An aspartate ringed by antibody serines marked the starting site on the target, small, acid-soluble spore protein I.

Target sequence: MDLNLRHAVIANVTGNNQEQLEHTIVDAIQSGEEKMLPGLGVLFEVIWQHASESEKNEMLKTLEGGLKPAE

Starting antibody Fv: VH: EVQLVESGGGLVQPGGSLKLSCAASGFTFSNYNMNWVRQAPGKGLEWVARIESELFNYDTYYADSVKDRFTISRDDSKNTAYLQMNNLKTEDTAVYYCARDRGFSTSSIEYWGQGTLVTVSS VL: QTVVTQEPSLTVSPGGTVTLTCGSSTGAVTTSNLPNWVQQKPGQAPRGLIGSTRYRYSGTPARFSGSLLGGKAALTLSGVQPEDEAEYYCLLRYGNVQVFGGGTKLTVL

Backbone model:
């Protein structure tokens, strides 16, 4: 397959504002479909690559908290 | 500007066939899923079929009412989606719209064409 | 056979508030049904308003809001304008297929 997954996902959402990006992320999550996961991964990669160290730390705190076993 | 233009509608006898086209412009067609939705005269909307983008391996899905008679397809090099309709019945008489969703998202039907009329009558 | 049910018609005065609902024969509507709302004015092609329960598409006026209410998807119009007189369809997802409701004719008097 000649498709570059990263480029296809980024092209799909380029130019979207925050509300449109939120809609895309929420739609993918709420669909529950496994085929959406690579696209969500690409979006997270873009977020990570453009985040400040402070923003990365906050994201990691949130992720760690979300991965803790249910109490 | 996103544009979707349907064509290929017309008058056909029961048991006949037609092929509809949806010419797309204003966006990278290969990144988006495409849908067909129909509306019988004076009635509501009925989802007919979806073909997914290259990202999702061009998978196709159909409403039960048209399964095995209709085939959705696409040609990304021509920015065009198609609906092949075989063994047409009078209840298939409708305006047929093509509609784009987000490709990466499979549930957000955002943009619609103006429709093409198919009349199935003896 | 999955049926998506909407009020056949509703009437509202200009400036008023109205809520349209969208129920499913399979049970409560959830976010996993990814409710969409579509507007169609007489003689015109449909236009998407809201996807994934509450997210307005570009160009959808802020007076339109989407939600889940009492096990149904809901479209609320606040401060209704005469140009909102139209038919409104909800669309629910079930696995790989989608089903439209029968539509609600909204009259603005």
């Amino acid at each position: 397959m000649d498709l570059n997954l990263r480029h296809a996902v980024i092209a799909n959402v380029t130019g979207n504002n925050q509300e449109q990006l939120e809609h895309t992320i929420v739609d993918a999550i709420q669909s529950g479909e496994e085929k959406m996961l690579p696209g969500l991964g690409v979006l997270f990669e873009v977020i990570w690559q453009h985040a400040s160290e402070s923003e990365k730390n906050e994201m990691l705190k949130t992720l760690e908290g979300g991965l803790k076993p249910a109490e | 500007e996103v544009q979707l233009v349907e064509s290929g509608g017309g008058l056909v006898q029961p048991g006949g066939s037609l092929k509809l086209s949806c010419a797309a412009s204003g966006f990278t067609f290969s990144n988006y899923n495409m849908n067909w939705v129909r509306q019988a005269p004076g009635k509501g909307l009925e989802w007919v079929a979806r073909i997914e983008s290259e990202l999702f391996n061009y998978d196709t899905y159909y409403a039960d009412s048209v399964k095995d008679r209709f085939t959705i397809s696409r040609d990304d090099s021509k920015n065009t989606a198609y609906l092949q309709m075989n063994n047409l019945k009078t209840e298939d008489t409708a305006v047929y719209y093509c509609a784009r969703d987000r490709g990466f998202s499979t549930s957000s039907i955002e943009y619609w064409g103006q429709g093409t009329l198919v009349t199935v009558s003896s | 056979q999955t049926v998506v049910t909407q009020e056949p018609s509703l009437t509202v005065s200009p400036g008023g508030t109205v809520t349209l609902t969208c129920g499913s024969s399979t049970g409560a509507v959830t976010t996993s049904n990814l409710p969409n709302w579509v507007q169609q004015k007489p003689g015109q092609a449909p236009r998407g308003l809201i996807g994934s329960t509450r997210y307005r598409y570009s160009g959808t006026p802020a007076r339109f809001s989407g939600s889940l209410l009492g096990g149904k998807a809901a479209l609320t119009l606040s401060g209704v304008q005469p140009e909102d007189e139209a038919e409104y369809y909800c669309l629910l997802r079930y696995g790989n297929v989608q089903v439209f409701g029968g539509g609600t004719k909204l009259t603005v008097l």

All structures and outcomes were computed predictions, with nothing measured in the laboratory. Binder residues carry HC (heavy chain) or LC (light chain), and unprefixed residues belong to the target. Numbering is sequential along each chain.

## Design 1

HC N31S/LC S32T replaced an asparagine with a backbone hydrogen bond to N12 and a serine grazing Q30. The predicted effect was neutral, and the starting Fv remained the running best. HC S31 packed against N12 and kept the bond, which presumably needed no particular side chain. LC T32 still grazed Q30.

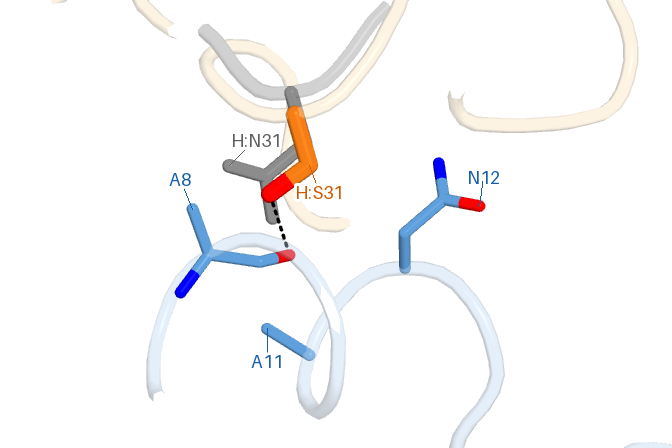
HC N31S beside A8, A11 and N12, with the old side chain gray, the new one orange and target residues blue. Only one of the repeated predictions is pictured each time, with dashes for its possible hydrogen bonds; the text goes by what most predictions agree on, which may be fewer bonds.

## Design 2

HC S107A/LC Y55F removed hydroxyls bonded to D27 and E22, respectively. With these edits introduced, the modelled complex was about as tight. HC A107 lost contact, while LC F55 still lay against E22, H23 and V26, suggesting that both hydroxyls were dispensable.

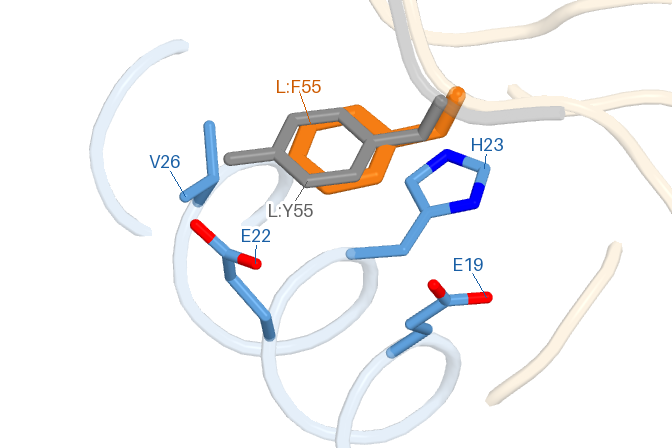
LC Y55F beside E22, H23 and V26.

## Design 3

HC S105A/LC S52H replaced serines hydrogen-bonded to D27, the latter also to H23. Engineered into the running best, the pair greatly loosened predicted binding. No reliable pose emerged, although lost bonds or crowding by histidine could have contributed.

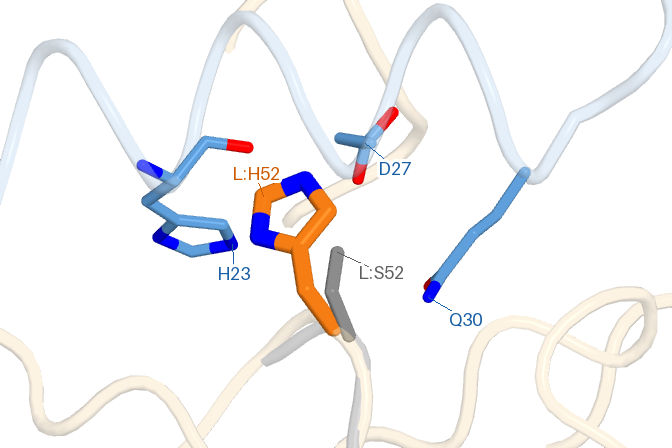
LC S52H laid onto the earlier design's pose, near H23, D27 and Q30.

## Design 4

HC N31L/LC R54Y changed the asparagine bonded to N12 and an arginine salt-bridged to E22. The edits left predicted binding essentially unchanged. HC L31 packed against A8, A11 and N12, while LC Y54 made no lasting contact. Either the bridge mattered little or the new packing offset its loss.

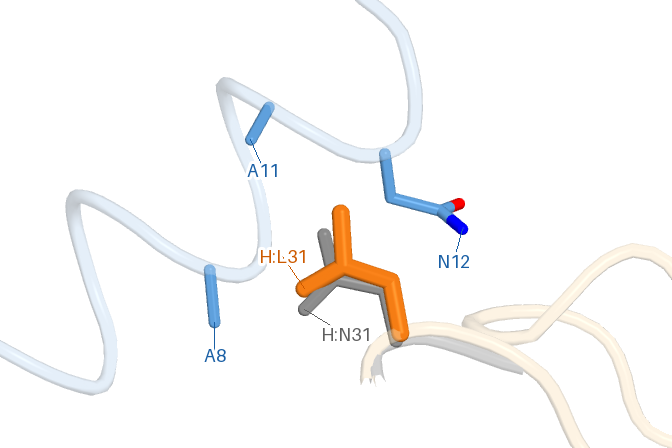
HC N31L beside A8, A11 and N12.

## Design 5

HC E52Q/S108L altered a glutamate salt-bridged to K35 and a serine bonded to D27. The prediction was unfavorable. HC Q52 only brushed K35, HC L108 lost contact, and LC R93 stopped packing against E33. Losing either polar interaction could explain the decline.

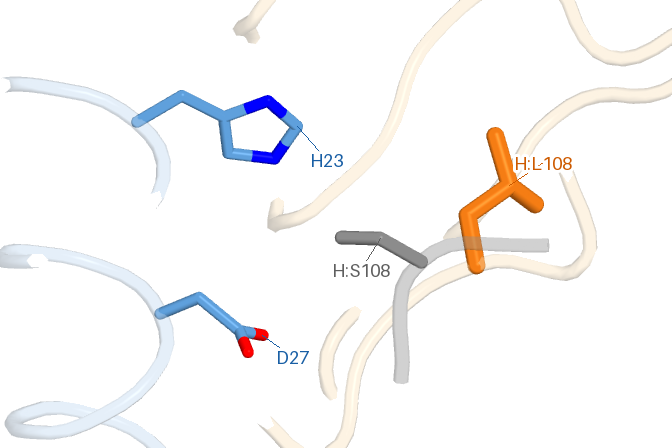
HC S108L beside H23 and D27.

## Design 6

HC E54F/LC Y55N replaced a glutamate grazing M1 and L3 and the tyrosine covering E22, H23 and V26. When both were introduced, the predicted complex was weaker. Its pose was too uncertain to interpret, leaving loss of the tyrosine ring only a possible cause.

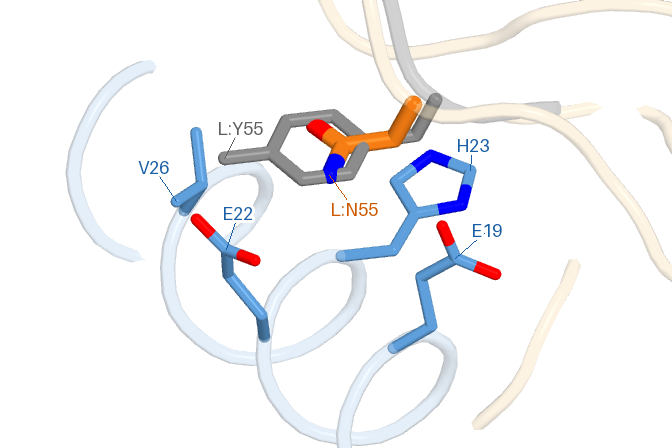
LC Y55N beside E22, H23 and V26.

## Design 7

HC N31L/LC L34Q changed the asparagine bonded to N12 and a leucine resting on Q30 and S31. Built into the running best, the edits tightened predicted binding and were carried forward. HC L31 kept the backbone bond and added packing against A8 and A11. LC Q34 retained the leucine's contacts and hydrogen-bonded to the side chain and backbone of D27. Either gain may have helped.

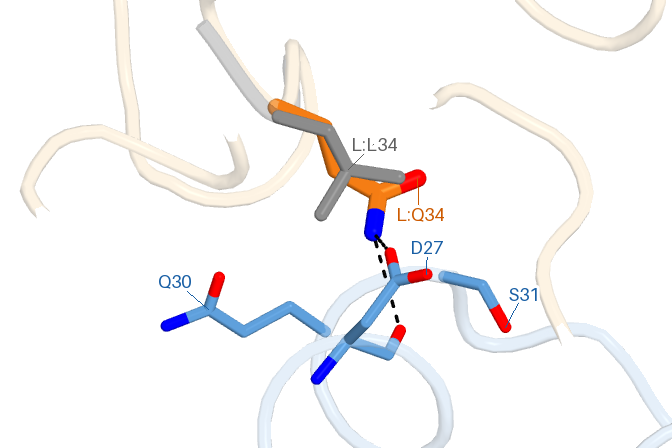
LC L34Q beside D27, Q30 and S31.

## Design 8

HC E52Y/LC R93E replaced the salt-bridge partners of K35 and E33; the arginine also bonded to the backbone of S31. The pair sharply weakened predicted binding. HC Y52 merely packed against K35, and LC E93 placed negative charge near E33, probably spoiling the charge match.

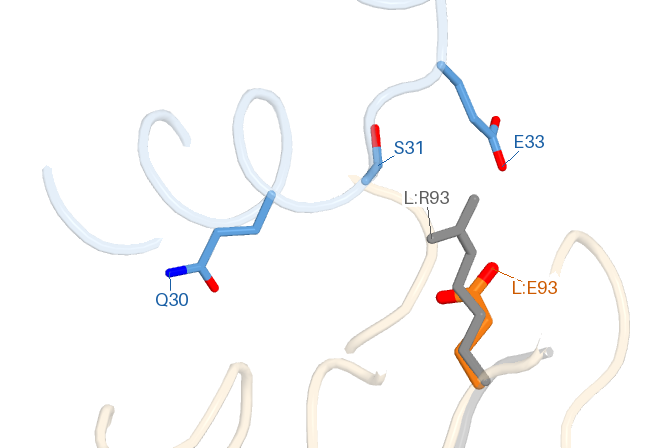
LC R93E beside Q30, S31 and E33.

## Design 9

LC G51T/G95Y added side chains where glycines had skimmed H23 and E33. The computed effect was strongly unfavorable. LC T51 packed against H23, LC Y95 found no stable partner, and HC contacts with N12, Q20 and M36 were lost. The added bulk may have shifted the loops.

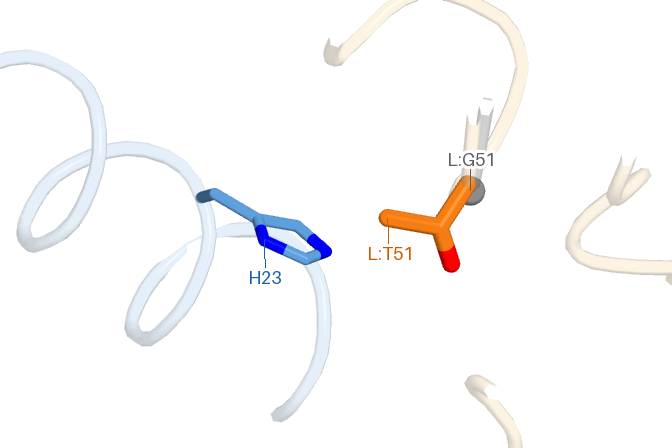
LC G51T beside H23.

## Design 10

HC L31I/LC R93N changed the leucine contacting A8, A11 and N12 and the arginine holding S31 and E33. With both in place, the modelled complex was much weaker. HC I31 still packed but lacked the backbone bond, and LC N93 lost contact. As in design 8, removing the E33 bridge was a plausible, though not isolated, cause.

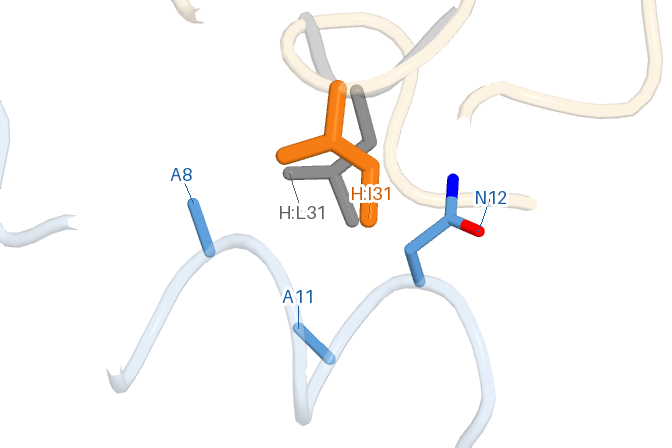
HC L31I beside A8, A11 and N12.

## Design 11

HC F56M/LC S32M replaced a ring lying on K35 and M36 and the serine grazing Q30. Placed in the running best, the edits loosened predicted binding. The methionines packed against those same residues. Despite gains elsewhere, HC F104 left A28 and M36 and HC S105 lost its D27 bond, suggesting a disturbed interface center.

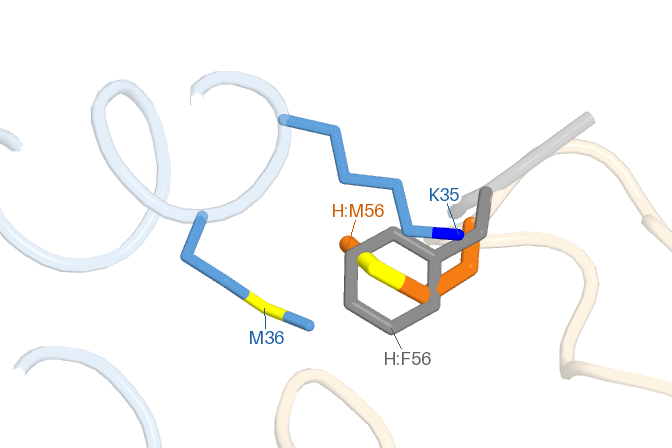
HC F56M beside K35 and M36.

## Design 12

LC T31L/Y55L altered a threonine against Q30 and the tyrosine over E22, H23 and V26. The edits greatly weakened predicted binding. LC L31 still touched Q30, but LC L55 lost E22, and HC bonds to T24 and D27 lapsed. Together with designs 2 and 6, this suggested a preference for a flat aromatic ring at LC 55.

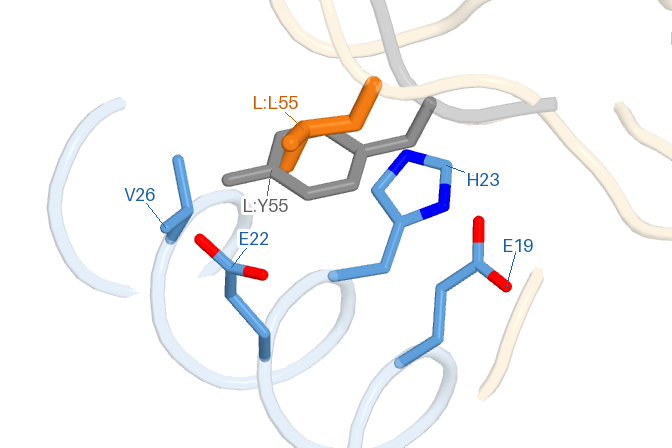
LC Y55L beside E22, H23 and V26.

## Design 13

LC G51T/N96K changed residues in marginal contact with H23 and E33. The prediction was markedly unfavorable. LC T51 packed against H23, while LC K96 bridged to E33 but approached the positive K35. Repulsion may have contributed, as may the threonine shared with design 9.

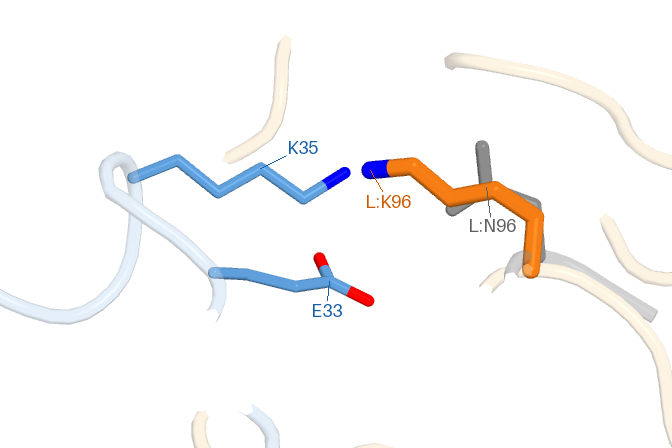
LC N96K beside E33 and K35.

## Design 14

HC Y32T/LC N96Q replaced residues lightly touching N12 and E33. Once they were introduced, the computed complex was weaker. LC Q96 hydrogen-bonded to E33, but HC T32 lost contact, HC L55 left V9 and HC F104 left M36. The lost packing perhaps outweighed the new bond.

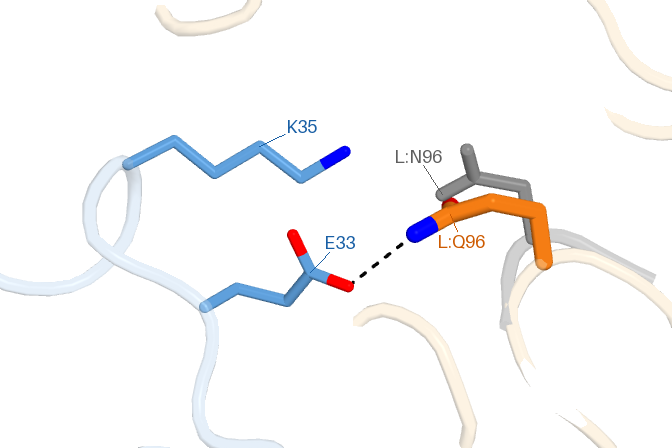
LC N96Q beside E33 and K35.

## Design 15

HC F29L/R102F changed a phenylalanine without lasting target contact and an arginine bonded to H23, T24 and the Q20 backbone. Engineered into the running best, the pair tightened predicted binding and was retained. HC L29 stayed off the target, HC F102 packed against Q20, H23 and T24, and HC G103 and HC F104 gained contact with N12. A ring may have suited this helical surface better than a flexible, charged chain, though neither edit was tested alone.

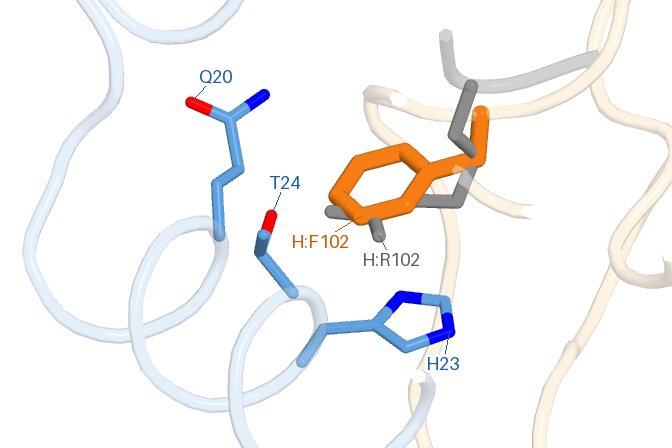
HC R102F beside Q20, H23 and T24.

## Design 16

HC L31I/S108R replaced the leucine on A8, A11 and N12 and a serine bonded to D27. The edits severely weakened predicted binding. No dependable pose was available to explain why. Arginine, like leucine in design 5, may have been too large for HC 108, but the isoleucine had also accompanied a large decline in design 10.

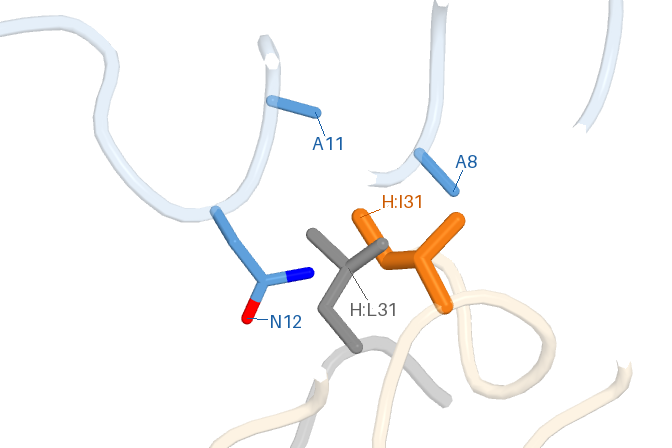
HC L31I near A8, A11 and N12.

## Design 17

HC L55I/D101N changed a leucine against L5 and V9 and an aspartate with no stable target contact. The predicted effect was favorable, and both edits were kept. HC I55 additionally reached A8, as did HC E54, and HC S108 bonded to H23. Isoleucine may have fitted this nonpolar patch better, although HC N101, still off the target, could have acted indirectly.

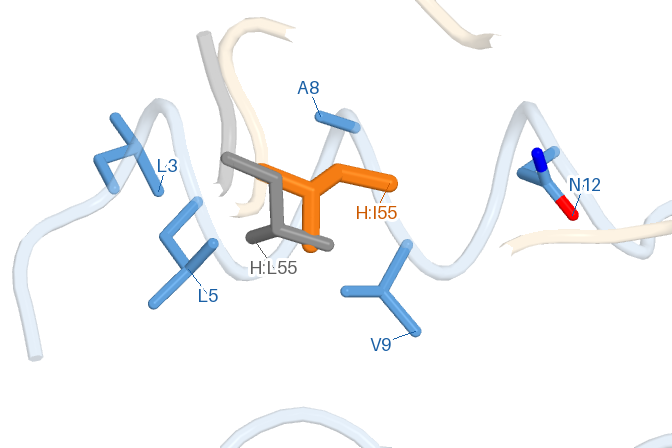
HC L55I beside L5, A8 and V9.

## Design 18

HC L31N/LC Q34L reverted the leucine on A8, A11 and N12 and the glutamine contacting D27, Q30 and S31. With both introduced, the modelled complex was about as tight, and the running best stood. HC N31 lost A8 but kept the backbone bond, while LC L34 packed against D27 instead of bonding to it. The benefit in design 7 apparently depended on the surrounding sequence.

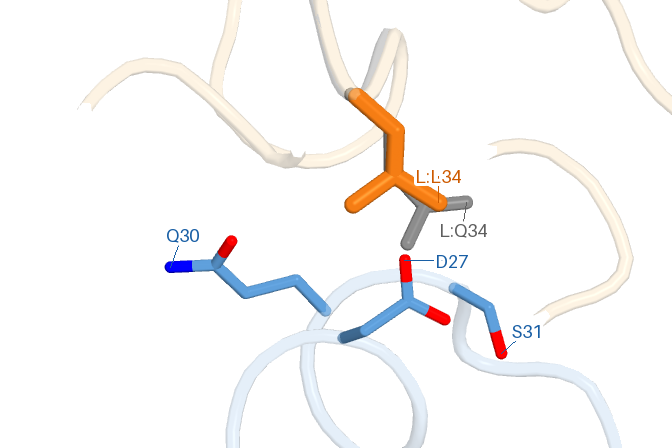
LC Q34L beside D27, Q30 and S31.

## Final design

Design 17 was the overall best, combining HC F29L/N31L/L55I/D101N/R102F with LC L34Q. Its predicted binding was far better than that of the starting Fv, and its interface was modelled with confidence.

Final sequence: VH: EVQLVESGGGLVQPGGSLKLSCAASGFTLSLYNMNWVRQAPGKGLEWVARIESEIFNYDTYYADSVKDRFTISRDDSKNTAYLQMNNLKTEDTAVYYCARNFGFSTSSIEYWGQGTLVTVSS VL: QTVVTQEPSLTVSPGGTVTLTCGSSTGAVTTSNQPNWVQQKPGQAPRGLIGSTRYRYSGTPARFSGSLLGGKAALTLSGVQPEDEAEYYCLLRYGNVQVFGGGTKLTVL

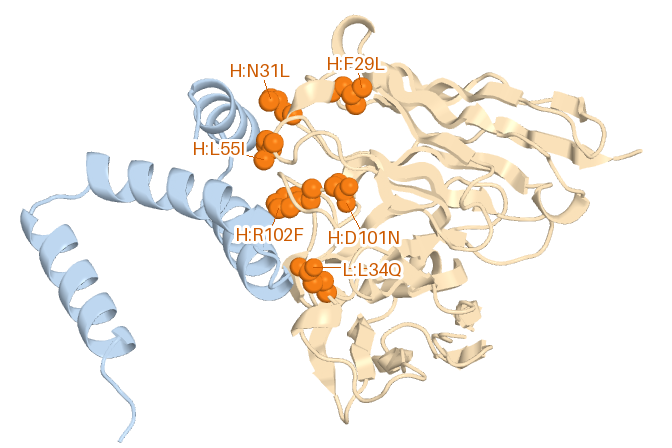
The final complex, with the target pale blue, the binder pale orange and side chains differing from the start as orange spheres.

## What the predictions favored

Because edits came in pairs, preferences at single positions remained inferences. Around D27, the predictions favored small hydrogen-bond donors at HC 105, HC 108 and LC 52, whereas the HC S107 hydroxyl appeared dispensable. Aromatic rings covered the nearby helices: HC F102 on Q20, H23 and T24, HC F56 on K35 and M36, and tyrosine or phenylalanine at LC 55 on E22, H23 and V26. The unedited HC F104 sat among V9, V13, M36 and L43, and HC I55 covered L5, A8 and V9. Opposite charges were favored at HC E52, facing K35, and LC R93, facing E33. HC 31 and LC 34 tolerated both polar side chains and leucine.

The predictions argued against bulky replacements for the serines around D27, loss of the K35 or E33 salt bridges, and nonaromatic residues at HC 56 or LC 55. Designs carrying HC L31I, LC G51T or a longer side chain at LC 96 also fared worse, even when they gained a local contact.